User: How does this starting nanobody (VHH) sit on its target, a Ner winged helix-turn-helix DNA-binding domain-containing protein from Candidatus Competibacteraceae?

Target: MTTEPHSKNTNSRALWIKHQLERLGTSYAQIAREEGVSRQAVNKAVYAPYPKMERAIAKRLGLTAREIWPERYP

Starting design: QVQLQESGGGLVQAGGSLRLSCTASGRTSSIVFAGWFRQAPGKEREFVATVLRRTGLTDYADSVKGRFTISRDNAKNTVYLQMNSLKPEDTAVYYCAAVGSARGRNAEDFDYWGQGTQVTVSS

Co-folded model of the target and the binder:
Amino acid sequence: MTTEPHSKNTNSRALWIKHQLERLGTSYAQIAREEGVSRQAVNKAVYAPYPKMERAIAKRLGLTAREIWPERYP
Amino acid sequence: QVQLQESGGGLVQAGGSLRLSCTASGRTSSIVFAGWFRQAPGKEREFVATVLRRTGLTDYADSVKGRFTISRDNAKNTVYLQMNSLKPEDTAVYYCAAVGSARGRNAEDFDYWGQGTQVTVSS
Repeated sequence: MTTEPHSKNTNSRALWIKHQLERLGTSYAQIAREEGVSRQAVNKAVYAPYPKMERAIAKRLGLTAREIWPERYP
Repeated sequence: QVQLQESGGGLVQAGGSLRLSCTASGRTSSIVFAGWFRQAPGKEREFVATVLRRTGLTDYADSVKGRFTISRDNAKNTVYLQMNSLKPEDTAVYYCAAVGSARGRNAEDFDYWGQGTQVTVSS
């Protein structure tokens, strides 16, 4: 049984997302304010399936959610 | 599969300019993130620049910021690196790299690589 919550790719992706949002002048906190949710809800989408917040993050990056998390959208 | 081919390398005097090209073939629609790395003799491969295919959002290593410009032409499946104000320390083999999802700056994050093109900057 393997219960690993993230892989090496997941950690690198999480860091990349955070840094690119910052370079674009936004953040998880700003997205949370715009979407009417907590910062923790936005952050959760980076690490676990949360389609609404995945789309919200992806929109700000100019990507689709599938382009960021292809493993979640077979 | 995606295949990447670099071109445009060569010998140039310090202060000069070169433009590198990287053309992708195969399943190119799967590419989300593309960029350039370089490796000088006896050194580790280092990040140079990346670009998101859809938006054109760029990222640069501090050592090249302000001198190098990455761009892409999605219709031609091509990524460019315009290198201005070249210095002898820019001498390296330059590698094009690409991957099908958003990633960081580490070479291990990229799935597809070109064969490399030599850039030599003479003093």

Expert: It has no reliably predicted placement. All structures and outcomes here are computed, and none comes from a measurement. Numbering runs sequentially along each chain, without an antibody scheme, and residues are the binder's unless marked as the target's.

User: The starting design is the first reference. Which direction does binding move with S101K?

Expert: Downward, in the prediction. A long, positive side chain replaces a small serine in CDR3. Neither version settles on the target, so contacts cannot explain the drop.

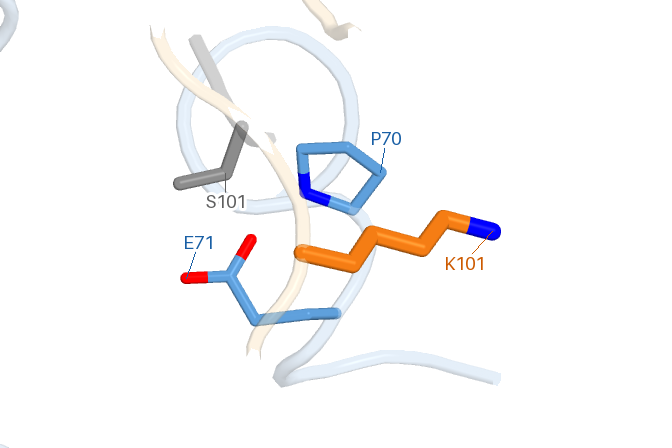
S101K near target P70 and E71, with the old binder laid onto the new pose, the old side chain gray, the new one orange and target residues blue. In every panel, a dashed line is a polar contact in that particular model; some don't hold up in repeat predictions, and the text doesn't count them.

User: Is binding impaired by A102G?

Expert: Yes, predicted binding is impaired. Glycine removes a methyl group and may loosen CDR3, though the pose is uncertain before and after.

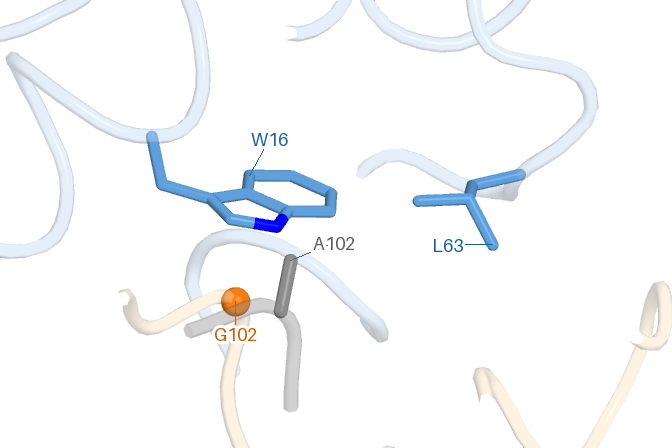
A102G beside target W16 and L63.

User: Are F33S and E108F together expected to be affinity-enhancing or affinity-reducing?

Expert: Expected to be reducing. CDR1 loses an aromatic ring while CDR3 trades an acid for one. No dependable pose emerges, and neither mutation can be blamed alone.

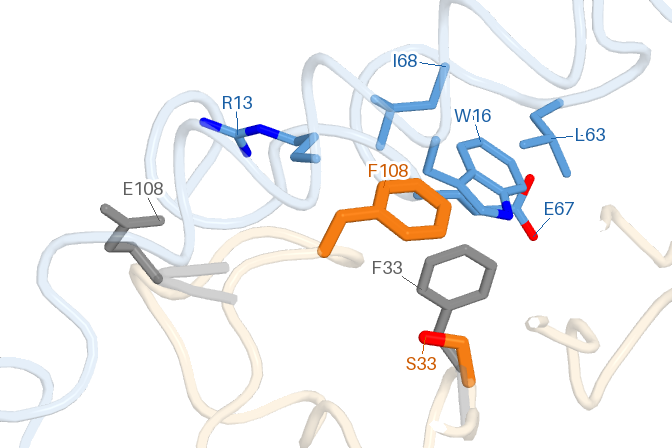
E108F and F33S with target R13, W16, L63, E67 and I68, the old binder overlaid on the new pose.

User: Which way does R54Y move binding?

Expert: Downward, as modelled. CDR2 gives up a positive charge for a ring, but with the placement still unresolved, the cause is unclear.

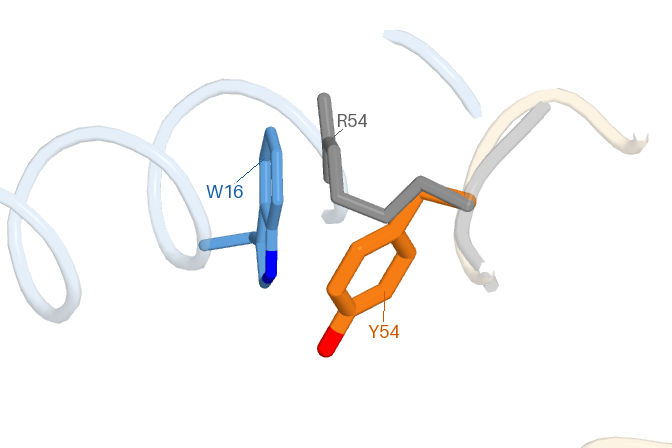
R54Y near target W16, the old binder overlaid on the new pose.

User: Does N106L impair binding?

Expert: Not at all; predicted binding is enhanced, and this becomes the reference. The binder now takes a definite pose, with L106 in CDR3 resting against target S12. Leucine's nonpolar surface may fit that helix better than asparagine's amide, which is costly to pull out of water.

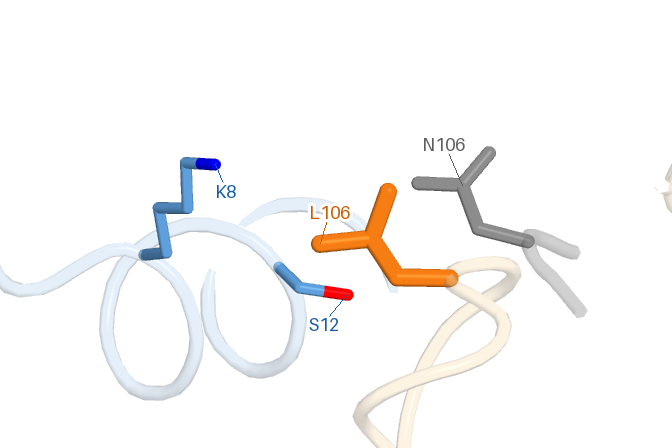
N106L beside target K8 and S12.

User: Should L52M raise or reduce affinity?

Expert: It is expected to reduce it. L52 in CDR2 lies against target W16 and L63, and with methionine the pose becomes uncertain. That hydrophobic patch may be harder to hold with such a flexible side chain.

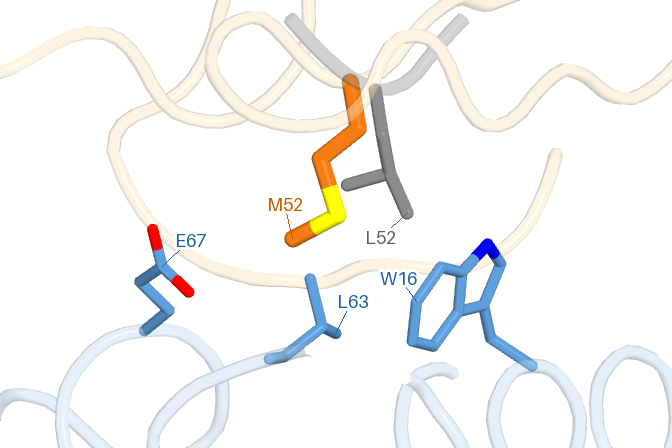
L52M with target W16, L63 and E67.

User: Where does binding go with T58A plus L106N?

Expert: Downward, by prediction, and the pose is no longer clear. In the reference, the backbone of T58 in CDR2 hydrogen-bonds to target R23, and L106 touches target S12. Alanine could keep a backbone bond, so undoing the leucine is the likelier cause, though this round does not separate them.

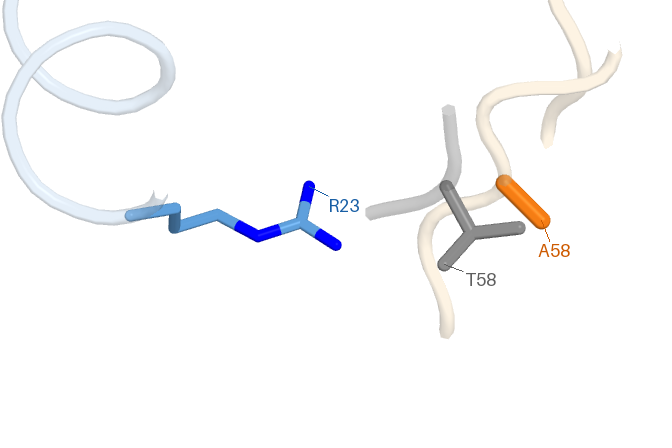
T58A beside target R23.

User: Is binding impaired by A102V?

Expert: No, it is predicted to improve, and V102 joins L106 in the reference. Like alanine, valine contacts target W16 and I68 and bonds backbone to backbone with target E67; its extra carbons probably fill the space better. Elsewhere, R103 meets target M1, and E108 and D109 gain contacts with target N9, while L57 leaves target Q20 and D109 loses its bond to target S12.

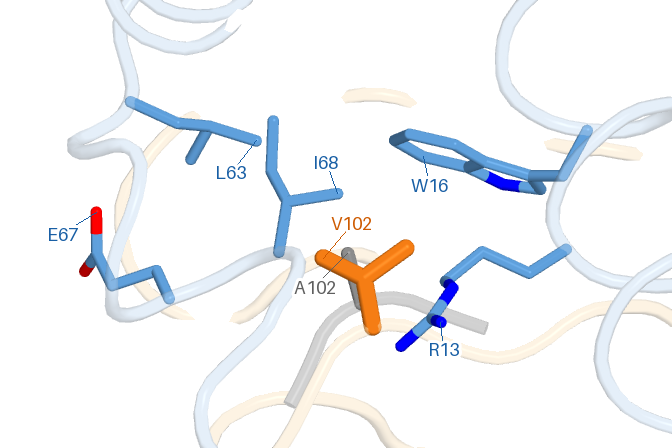
A102V among target R13, W16, L63, E67 and I68.

User: Is D59S expected to enhance or reduce affinity?

Expert: Expected to reduce it sharply. D59 in CDR2 only grazes target W16, H19, Q20 and R23. Serine hydrogen-bonds to target W16 and Q20, but the binder sits differently, so those bonds may come at the cost of a better overall fit.

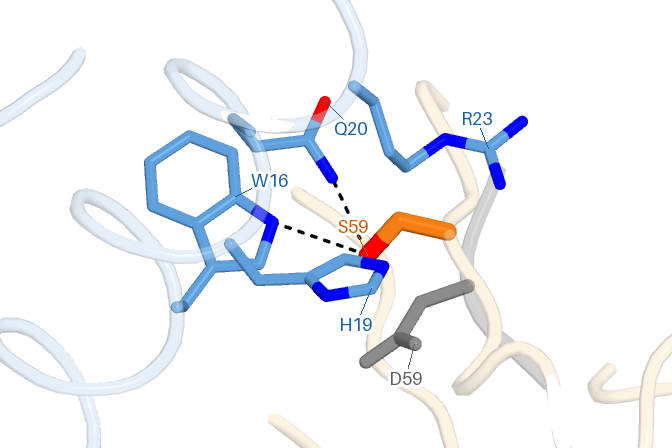
D59S with target W16, H19, Q20 and R23.

User: Which direction does binding take with T50V and E108S?

Expert: Steeply downward in the prediction, with no trustworthy pose left. T50 in CDR2 has no consistent target contact, while E108 hydrogen-bonds to target N9. Serine may be too short for that bond, or valine may disturb the loop's support.

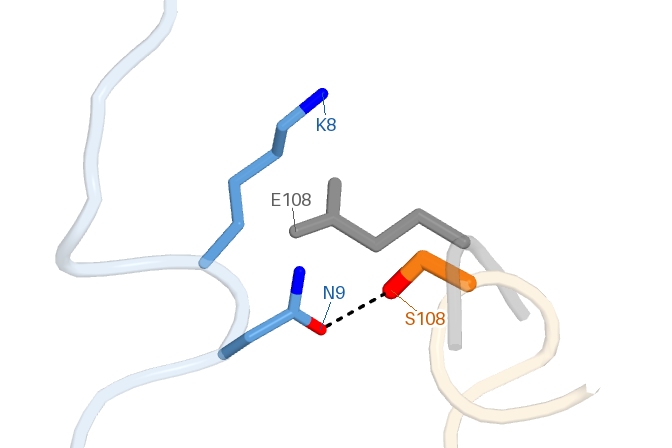
E108S near target K8 and N9.

User: Does binding suffer with L57M?

Expert: Yes, modelled binding is impaired. L57 in CDR2 touches target W16, and methionine reaches target Q20 as well. However, E108 and D109 lose their hydrogen bonds to target N9, and R103 leaves target M1. Those losses may outweigh the added contact and a regained bond from D109 to target S12.

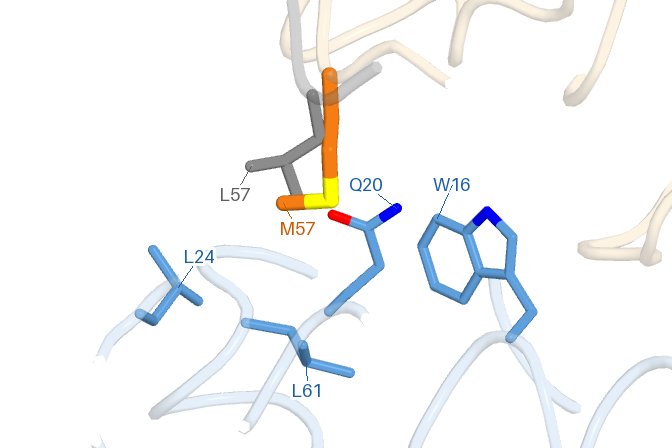
L57M among target W16, Q20, L24 and L61.

User: Is L52Y with D109Y expected to be enhancing or reducing?

Expert: Expected to be neither, so the reference stays. Position 52 moves from target L63 to target W16, I68 and P70, and hydrogen-bonds to the backbone of that I68. Position 109 leaves target N9 for target Y47. The pose changes, apparently exchanging one fit for a comparable one.

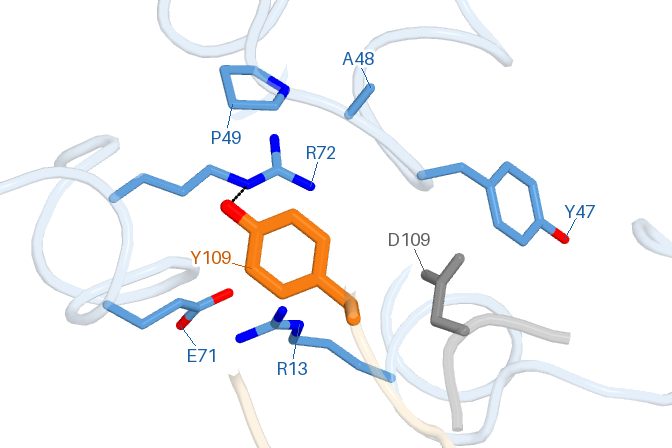
D109Y with target residues including R13, Y47 and E71, the old binder overlaid on the new pose.

User: Which way does binding move with R54Y on the current reference?

Expert: Far downward, as computed. R54 now forms a salt bridge with target E67, lies against target L63 and hydrogen-bonds to the backbone of target G62. Tyrosine cannot supply the charge, which may be why the pose becomes unreliable.

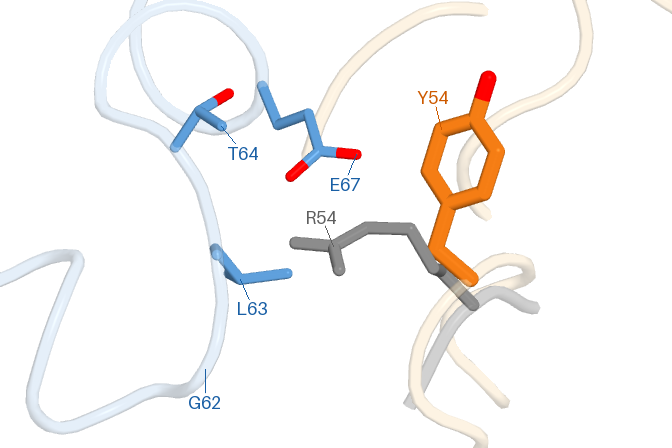
R54Y beside target G62, L63, T64 and E67.

User: Is binding impaired by L52I with S101G?

Expert: Not at all; it is predicted to be greatly enhanced, and both enter the reference. Position 52 shifts from target L63 to target W16. S101 rests on target P70, whereas glycine only brushes target E67 and P70. V102 gains contact with target R13 and the G104 backbone bonds to target S12, while R103 leaves target M1 and E108 loses its bond to target N9. Isoleucine may suit the tryptophan ring and glycine may let CDR3 settle, but the credit belongs to the pair.

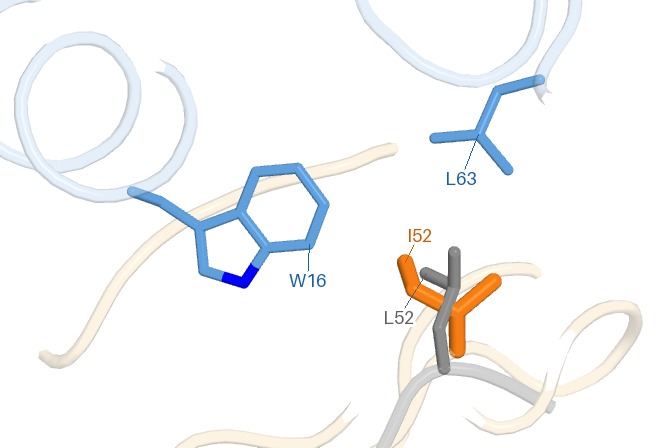
L52I beside target W16 and L63.

User: Should G101E enhance or reduce affinity?

Expert: It is expected to reduce it heavily, and the binder loses its defined placement. Where glycine skims target E67 and P70, glutamate plausibly brings crowding and charge repulsion. Lysine also fares worse than serine here, hinting that size matters.

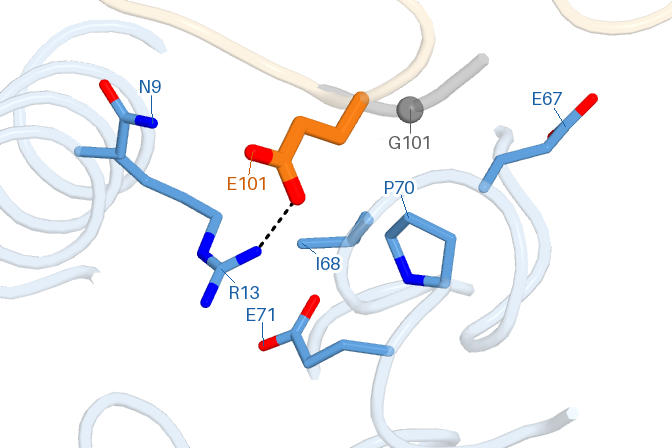
G101E with target residues including E67, P70 and E71.

User: Which direction does binding move with T58L?

Expert: Nowhere; the prediction stays about flat, and T58 is kept. Both residues hydrogen-bond to target Q20 and R23 through the backbone, which probably explains the tolerance.

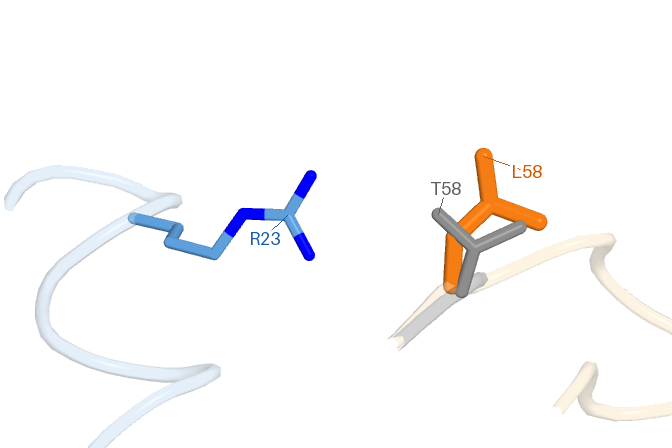
T58L beside target R23.

User: Does R54K impair binding?

Expert: No, predicted binding is enhanced, and K54 enters the reference. Lysine keeps the salt bridge to target E67 and leans on target L63, giving up the bond to the target G62 backbone. T55 now touches that glycine and E108 regains target N9, while G104 loses its bond to target S12. A slimmer cation may let CDR2 fit more closely.

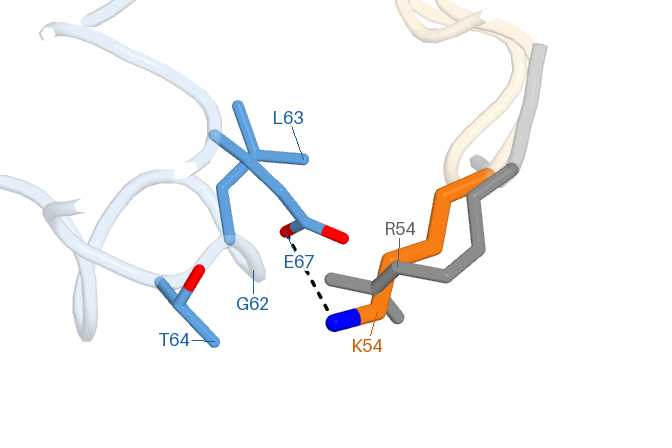
R54K beside target G62, L63, T64 and E67.

User: Is G100I expected to be affinity-enhancing or affinity-reducing?

Expert: Expected to be reducing. This CDR3 glycine hardly reaches target E67 and P70, and isoleucine merely grazes the proline. Hydrogen bonds appear from V102 to target I68 and from G104 and D109 to target S12, but E108 and D109 lose contacts with target N9. That mixed exchange does not clearly explain the decline.

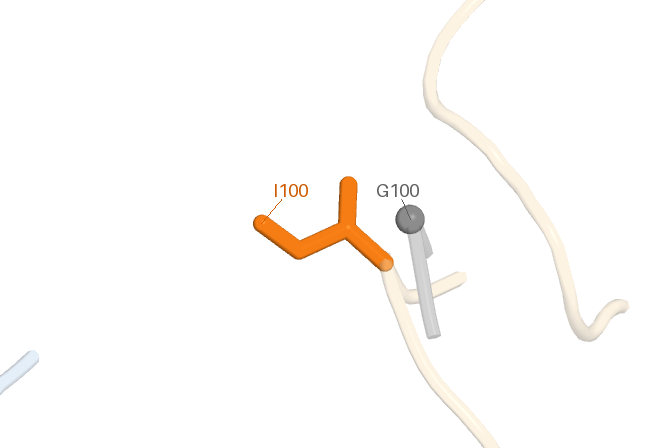
G100I, with no target residue close enough to draw.

User: Which design is best overall?

Expert: The one carrying L52I, R54K, S101G, A102V and N106L. It has a confidently modelled interface and is predicted to bind far better than the start.

Final design: QVQLQESGGGLVQAGGSLRLSCTASGRTSSIVFAGWFRQAPGKEREFVATVIRKTGLTDYADSVKGRFTISRDNAKNTVYLQMNSLKPEDTAVYYCAAVGGVRGRLAEDFDYWGQGTQVTVSS

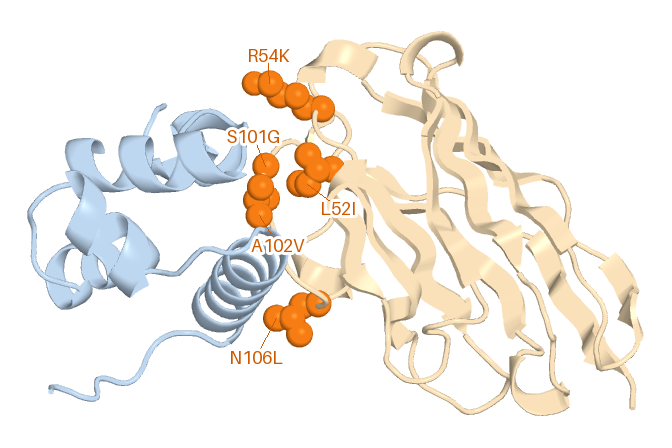
The final complex, with the target pale blue, the binder pale orange and side chains that differ from the start as orange spheres.

User: What does this target want from a binder?

Expert: The predictions favor hydrophobic cover for target W16, supplied by F33 and the branched I52 and V102, with V102 also bonding to the backbone of target E67. They favor a positive side chain at 54, preferably lysine, to pair with that glutamate. Along target K8, N9 and S12, they favor leucine at 106, alongside E108 and D109, which both hydrogen-bond to target N9; E108 also forms a salt bridge with target K8. Position 58 holds target Q20 and R23 through its backbone and accepts threonine or leucine.

They also favor keeping 100 and 101 small. They disfavor methionine at 52 or 57, tyrosine at 54, glycine at 102, and serine at 59, whose new hydrogen bonds come with a different pose and much weaker predicted binding.